Substitutions in a nanobody directed at a Chloroflexota phosphatase domain protein

The target was a phosphotyrosine protein phosphatase I domain-containing protein from Chloroflexota.

Target sequence: MACYPGTCLPFVTCYDPNGGSTFMANILIVCTANICRSPVAEAILRDRLSNQGLDGWQVGSAGTWASAGQLASYYSVEIMAEQDLDITGHTSKPVDDKLLGESDLILCMELGHVEALKTEFPQYTSRIYPLSEMTGQLYSIHDPYGEPRPAYEKMVAELTQLIEDGLPRIIKLARNNEEKRLDGKGD

Starting nanobody, numbered sequentially along the chain: QVQLVESGGGLVQAGGSLRLSCAASGRTDGIIGMGWYRQAPGKQRELVAAILNNGFTKYGDFVKGRFTISRGNAKNTVYLQMNSLSVEDTAVYYCAATRSYFIPGRPSSRSGSFYWGQGTQVTVSS

Predicted structure:
């Protein structure tokens, strides 16, 4: 679909009052394996952004220890389905320079993820935050890997609360960083 | 300092098996994962297998189910069971331990948070 400023006739009518930041922000959620926590956070954030009218924003996830092609964990899929969010199509991805470079905001499950990514990819330091900081806190979200279903339930509830409470700051940071990246002033 | 002591390398015929072991000693607090990298002549060191303290494992693509990494009871020892070995598996195998939440497929200058063993030679003959 092509969008032309100032056209109001039967082609495509498109209005962009604030530039490109509302159309194209990319957010990457990072955990260790990209099977338990980050696929859940990805789906919740995508849903909540859609509820804010930001359907054009992209949300993805990756893992600092991930291999490509693994499905989300059984309990994560099951609990998310109970909340009407389908993550059965998720396949794991390792974090790499391309994914980080395409991202306007990188939200990590643990403080250790933040430190590791800043060390390995210092050029993206200004985009990397722990998810908990979106609510003014600073802590690591527990990895439920290998634990029974109640640990996954606690993780989903915690991620839901953090994303809902942190959504205004998530949107602000991603929008600001997109603007800097498009203007060539990012990083 | 962390010291890593490897054992179990050697000569084996193609199709055979070997089991490598590695014991960590010294200041092991904060180690979150251990594993194995290998380096063949003229090649870069590459990830073979790694295991986190919580049991999560990662394998190099070339492994294709032939190798299994496991942890000893004290979590300061890791094992690599290598089955269905071929001549392409000939390399020096290095035990690694890390405090980093990021594990590269091929170590770089930014991998300075890794501790390495001395390496053990694995030679697969046809």
């Amino acid at each position: 679909m092509a969008c032309y400023p100032g056209t109001c006739l039967p082609f495509v009518t498109c209005y962009d009052p604030n530039g490109g930041s509302t159309f194209m922000a990319n957010i990457l959620i990072v955990c260790t394996a990209n099977i338990c926590r980050s696929p859940v956070a990805e789906a919740i954030l995508r849903d909540r952004l859609s509820n804010q009218g930001l359907d054009g924003w992209q949300v993805g996830s990756a893992g600092t220890w991930a291999s490509a092609g693994q499905l989300a964990s059984y309990y994560s899929v099951e609990i998310m389905a109970e909340q009407d969010l389908d993550i059965t199509g998720h396949t794991s991805k390792p974090v790499d320079d391309k994914l980080l470079g395409e991202s306007d905001l990188i939200l990590c499950m643990e403080l250790g993820h933040v430190e590791a990514l800043k060390t390995e990819f210092p050029q993206y330091t200004s985009r990397i935050y722990p998810l908990s900081e979106m609510t003014g806190q600073l802590y690591s979200i527990h990895d439920p890997y290998g634990e029974p279903r109640p640990a996954y339930e606690k993780m989903v509830a915690e991620l839901t609360q953090l994303i809902e409470d942190g959504l205004p700051r998530i949107i602000k940071l991603a929008r600001n960083n997109e603007e800097k990246r498009l203007d060539g002033k990012g990083d | 300092q962390v010291q890593l002591v490897e054992s179990g390398g050697g000569l084996v015929q193609a199709g055979g098996s070997l089991r490598l072991s590695c014991a960590a000693s010294g200041r092991t607090d904060g180690i979150i994962g251990m594993g194995w990298y290998r380096q063949a002549p003229g090649k870069q060191r590459e990830l073979v297998a790694a295991i986190l303290n919580n049991g999560f494992t990662k394998y190099g693509d070339f492994v294709k189910g032939r190798f299994t990494i496991s942890r000893g009871n004290a979590k300061n020892t890791v094992y690599l069971q290598m089955n269905s070995l071929s001549v392409e598996d000939t390399a020096v195998y290095y035990c690694a331990a890390t405090r980093s939440y990021f594990i590269p497929g091929r170590p770089s200058s930014r991998s300075g948070s890794f501790y390495w063993g001395q390496g053990t030679q694995v030679t697969v003959s046809s």

Every structure and outcome described here was predicted computationally, and none was measured.

1. The first variant changed Ser100 to Thr and Ile103 to Thr in the binder's CDR3. Ser100 had grazed target Trp65 and Ala116, while Ile103 lay against Trp65 and shared a backbone hydrogen bond with target Thr64. The variant ranked far lower than its parent, the starting design. Thr103 only brushed Thr64, and binder Tyr101 also lost its bond to that residue, suggesting that the loop had loosened.

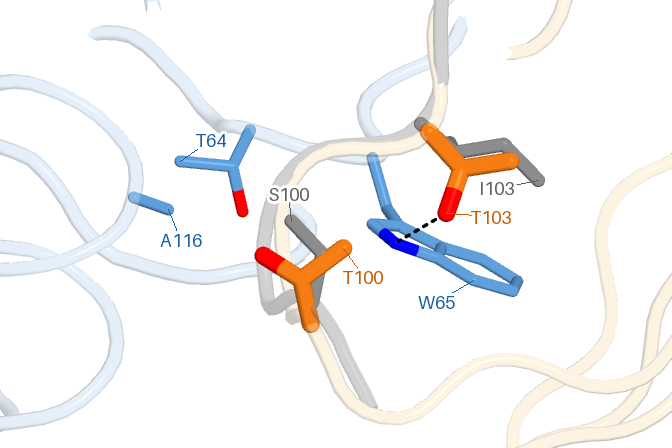
Ile103 to Thr and Ser100 to Thr, with old side chains gray, new ones orange, and target Thr64, Trp65 and Ala116 blue. Throughout, dashed lines are the polar contacts of just the one model drawn; a bond that most other predictions lack is treated as absent in the text.

2. Gly55 to Asp altered a CDR2 residue at the fringe of target Tyr145. The predicted effect was neutral, and the parent was retained. Aspartate made equally marginal contact, so its charge probably found no partner.

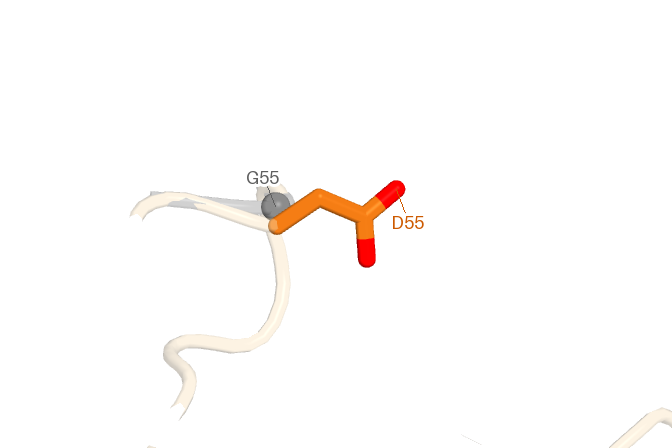
Gly55 to Asp, with no target residue near enough to draw.

3. Asn54 to Ser shortened a CDR2 side chain that hydrogen-bonded to target Asp143. This was expected to reduce affinity. Serine merely skimmed target Tyr145 and was presumably too short to reach the aspartate.

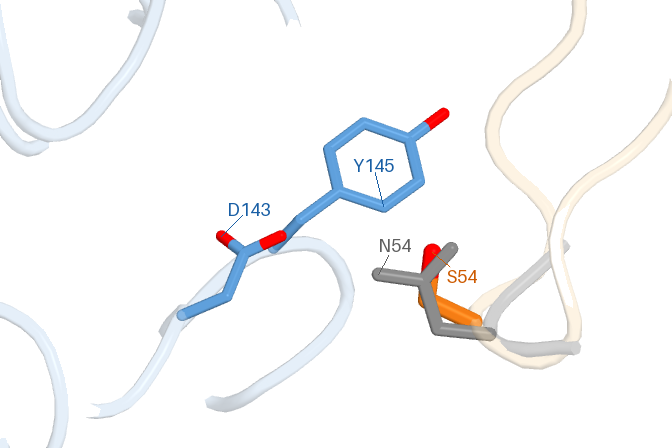
Asn54 to Ser, with target Asp143 and Tyr145.

4. Gly55 to Arg, Ile103 to Met and Ser108 to Ala were combined. Gly55 and Ser108 had lightly touched target Tyr145 and Glu120, respectively, and Ile103 held target Thr64 and Trp65. The predicted effect was negative. Arg55 leaned on Tyr145 and Met103 still met Trp65, but the backbone bond to Thr64 disappeared, as did binder Asn54's bond to target Asp143. These losses may have outweighed the added packing.

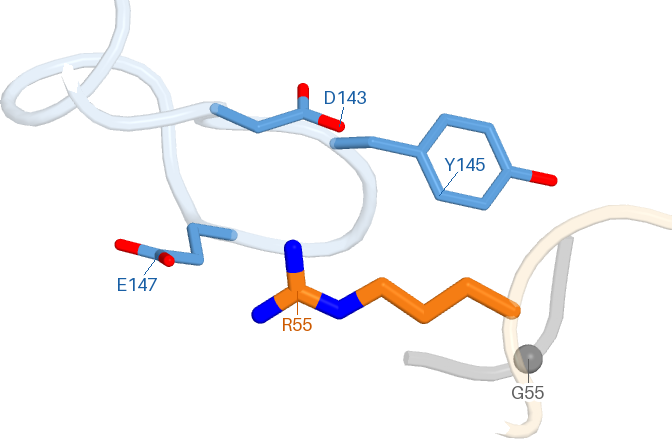
Gly55 to Arg, with target Asp143, Tyr145 and Glu147.

5. Lys58 to Gly was paired with Ser109 to Gly. In CDR2, Lys58 had rested on target Trp65 and Ala66 and bonded to the latter's backbone, whereas Ser109 in CDR3 had no stable contact. The variant ranked far lower and could not be placed reliably on the target. Glycine may have made the loops too flexible, although the two effects were not separated.

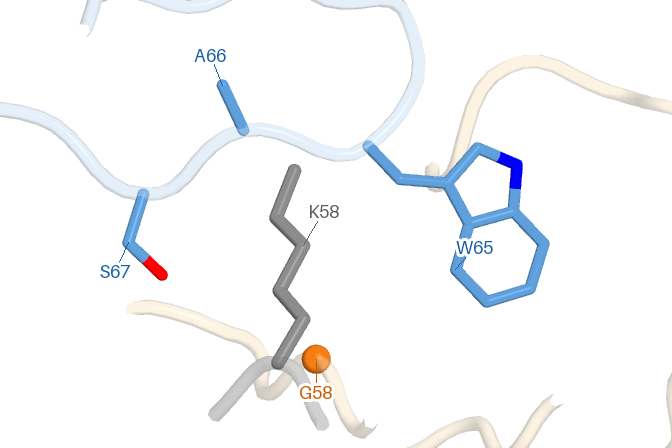
Lys58 to Gly, with target Trp65, Ala66 and Ser67.

6. Lys58 to Tyr replaced the same lysine, and Phe102 to Lys replaced a CDR3 ring nestled against target Thor64, Glu120 and Phe121. The predicted effect was strongly negative, with no dependable binding geometry. Placing a charge in the ring's partly hydrophobic site was a plausible cause, though the bulkier Tyr58 could have contributed.

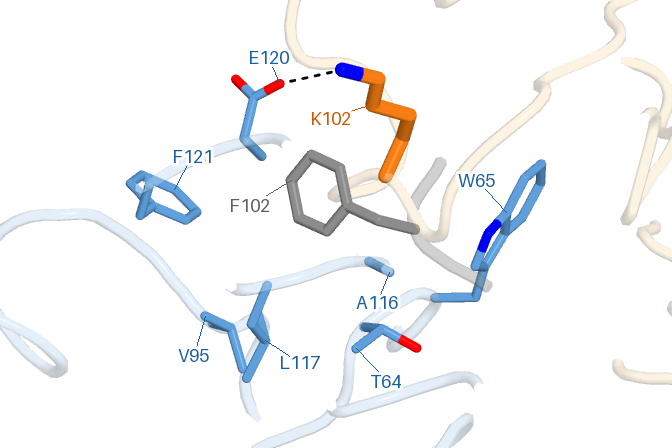
Phe102 to Lys, with target residues including Thr64, Leu117, Glu120 and Phe121.

7. This variant carried Phe56 to Ile, Lys58 to Arg and Ile103 to Phe. Phe56 in CDR2 had covered target Ala33 and Tyr145, and the other two residues both contacted target Trp65. It ranked lower. Ile56 and Arg58 preserved their predecessors' contacts, but Phe103 met Trp65 without the backbone bond to target Thor64, a possible source of the decline.

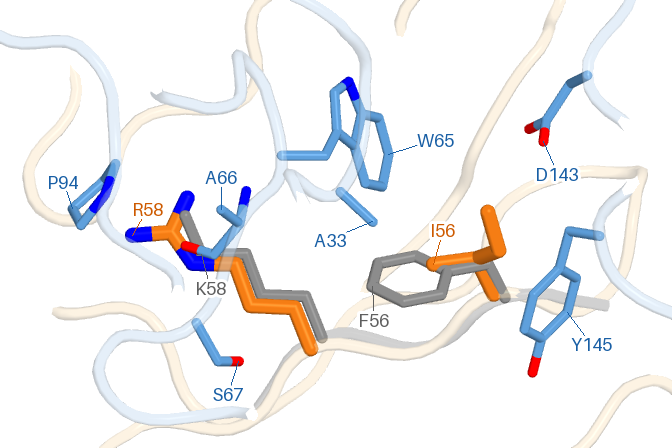
Lys58 to Arg and Phe56 to Ile, with target residues including Ala33, Trp65, Ala66 and Tyr145.

8. Leu52 to Asn and Lys58 to Gly changed two CDR2 residues that lay against target Trp65. The pair was expected to enhance affinity, and this variant became the parent. Asn52 stayed on Trp65, while Gly58 scarcely reached the target. Binder Phe56, Thr98 and Phe102 gained contacts with target Thr32, Trp65 and Leu117, respectively. This wider packing apparently outweighed the loss of hydrogen bonds from binder Asn54 and Tyr101 to target Asp143 and Glu110.

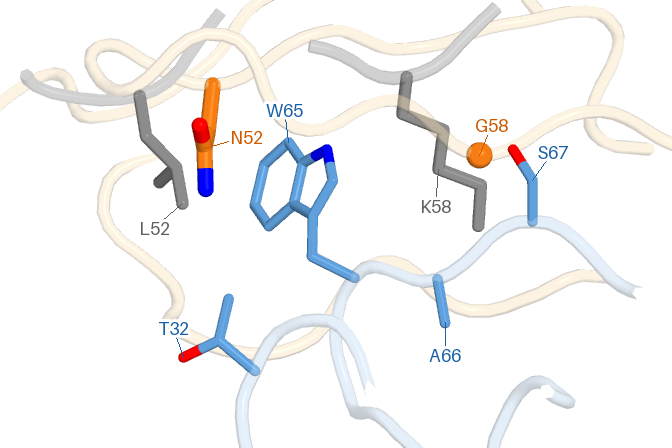
Lys58 to Gly and Leu52 to Asn, with target Thr32, Trp65, Ala66 and Ser67.

9. Phe56 to Gln, Thr57 to Tyr and Pro107 to Asn came together. Phe56 had covered target Thr32, Ala33 and Tyr145, the Thr57 backbone bonded to target Ser67, and Pro107 grazed target Glu120. The variant ranked far below the parent, and its placement was uncertain. Lost aromatic packing or crowding by the new tyrosine might have been responsible.

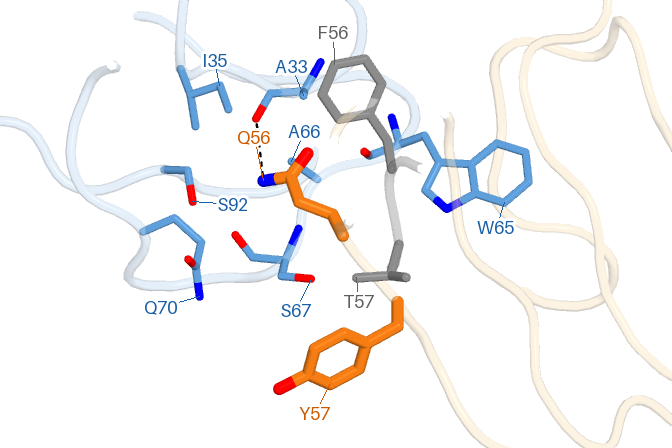
Phe56 to Gln and Thr57 to Tyr, with target residues including Ala33, Trp65 and Ser67.

10. Asn52 to Leu restored the original residue beside target Trp65, while Arg99 to Lys altered a CDR3 position without persistent target contact. A large reduction in affinity was predicted. Leu52 still touched Trp65, but the binder shifted: its Phe102 moved from target Thor64 to Trp65, and its Tyr101 lost the backbone bond to Thor64. The displaced CDR3 probably fitted less well.

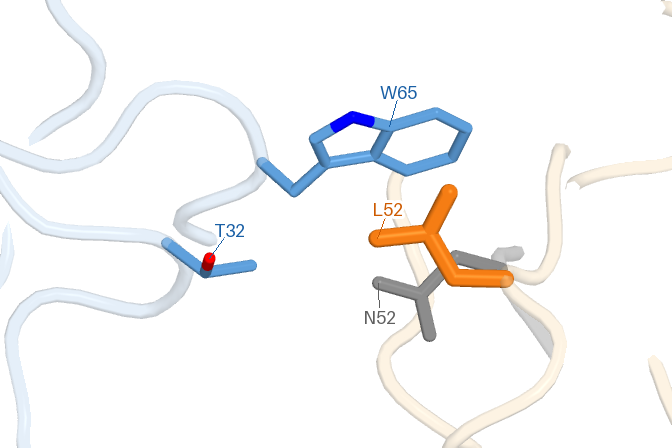
Asn52 to Leu, with target Thr32 and Trp65.

11. Asn52 to Leu, at the contact with target Trp65, was next joined by Gly58 to Arg, where glycine had brushed target Ala66 and Ser67. The predicted effect was negative. Arg58 lay against all three target residues and bonded to the Ala66 backbone, yet binder Phe56 and Pro104 lost their packing with target Thr32 and Glu120, respectively. Local gains seemed to come at a cost elsewhere.

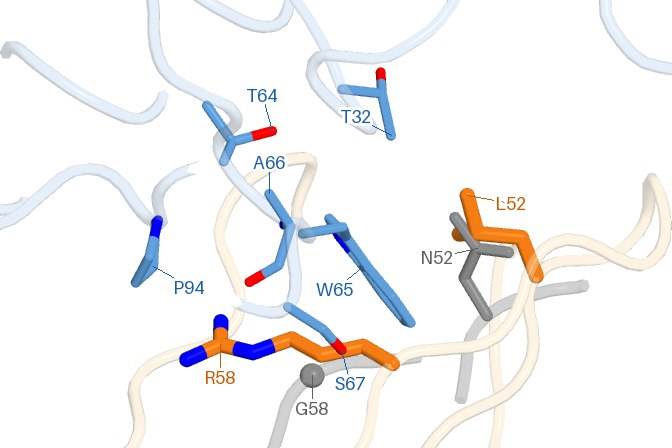
Gly58 to Arg and Asn52 to Leu, with target residues including Trp65, Ala66 and Ser67.

12. Ser108 to Gly changed a CDR3 residue that, in this parent, hydrogen-bonded to target Glu120 through both backbone and hydroxyl. The variant ranked far lower, and no reliable complex emerged. Removing the hydroxyl and freeing the backbone likely cost the loop an anchor.

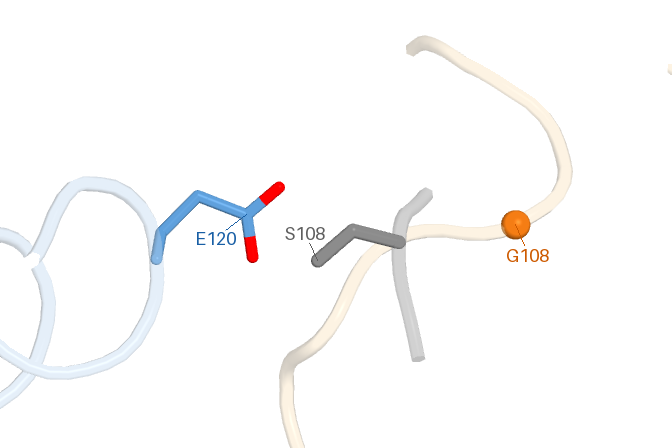
Ser108 to Gly, with target Glu120.

13. Gly58 to Arg was made alone, at the edge of target Ala66 and Ser67. The variant ranked higher and became the parent. Arg58 extended across Ala66 and target Pro94, probably covering surface that glycine left open. Variant 11 differed from this one only by carrying Leu52, so the predictions favored Asn52 in this setting.

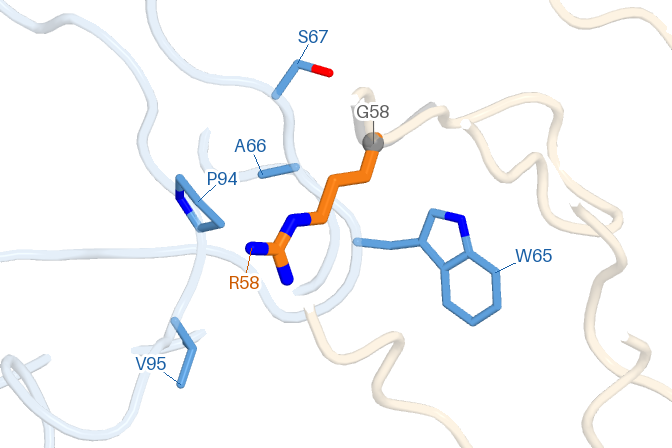
Gly58 to Arg, with target residues including Ala66, Ser67 and Pro94.

14. Ile32 to Tyr, Tyr59 to Thr and Phe102 to Tyr spanned all three CDRs. Binder Ile32 had grazed target Trp65, the Tyr59 backbone bonded to target Ser67, and Phe102 sat among target Thr64, Val95, Leu117, Glu120 and Phe121. The predicted effect was positive, and all three substitutions were carried forward. Tyr102 kept the ring's contacts and added a hydrogen bond to the Val95 backbone. Tyr32 settled against Trp65, which also gained a bond from the backbone of binder Ala50, while Thr59 only skimmed Ser67. Either new tyrosine could have helped, but neither was tested alone.

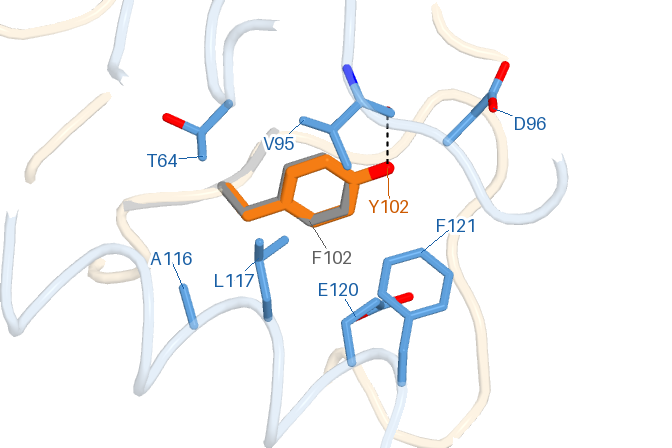
Phe102 to Tyr, with target residues including Thr64, Val95, Leu117 and Phe121.

15. Gly33 to Leu in CDR1 accompanied Arg110 to Tyr in CDR3. Gly33 had lightly touched target Trp65, whereas Arg110 lay along target Glu120 and Pro122 and bonded to the Glu120 backbone. The pair was expected to reduce affinity sharply. Tyr110 made no lasting contact, and although Leu33 reached Trp65, binder Tyr32 lost its packing there and Ala50 its hydrogen bond. Both the missing arginine and crowding around the tryptophan may have mattered.

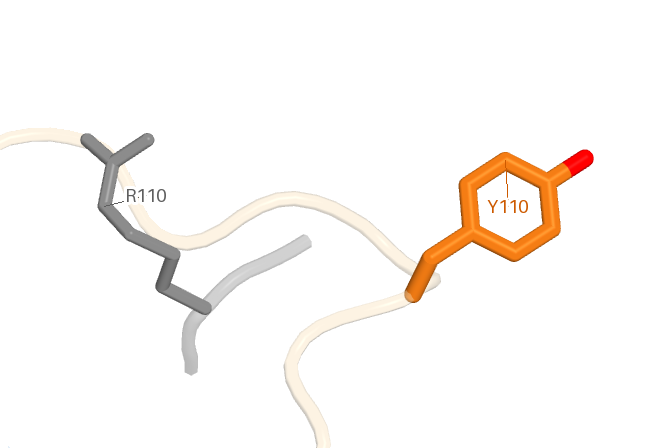
Arg110 to Tyr, with the parent superimposed on the variant and no target residue near enough to draw.

The best design was variant 14, which ranked far higher than the start and had a confidently predicted interface. Its net substitutions were Ile32 to Tyr, Leu52 to Asn, Lys58 to Arg, Tyr59 to Thr and Phe102 to Tyr.

Final sequence: QVQLVESGGGLVQAGGSLRLSCAASGRTDGIYGMGWYRQAPGKQRELVAAINNNGFTRTGDFVKGRFTISRGNAKNTVYLQMNSLSVEDTAVYYCAATRSYYIPGRPSSRSGSFYWGQGTQVTVSS

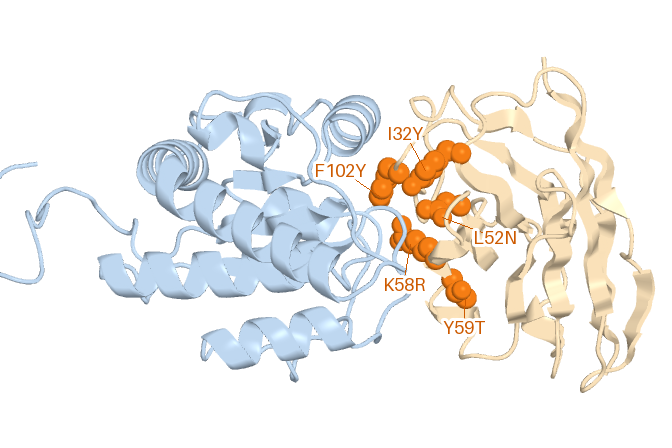
The final complex, with the target pale blue, the binder pale orange and side chains differing from the start as orange spheres.

Overall, the predictions favored a binder that surrounded target Trp65, here with aromatic Tyr32, small Ala50, compact polar Asn52 and Thr98, and aliphatic Ile103. Long Arg58 extended this patch to target Pro94, aromatic Phe56 covered target Thr32, Ala33 and Tyr145, and Thr57 hydrogen-bonded to target Ser67. In CDR3, they favored backbone bonds from Tyr101 and Ile103 to target Thor64, an aromatic ring at position 102 beside target Leu117 and Phe121, and hydrogen-bond donors at Ser108, Arg110 and Ser111 for target Glu120.

The predictions disfavored serine at binder position 54, glycine at 108 and a return to leucine at 52. Replacing Phe56, Ile103 or Arg110, or placing lysine at 102 or leucine at 33, also appeared worth avoiding, although those substitutions were tested only alongside others.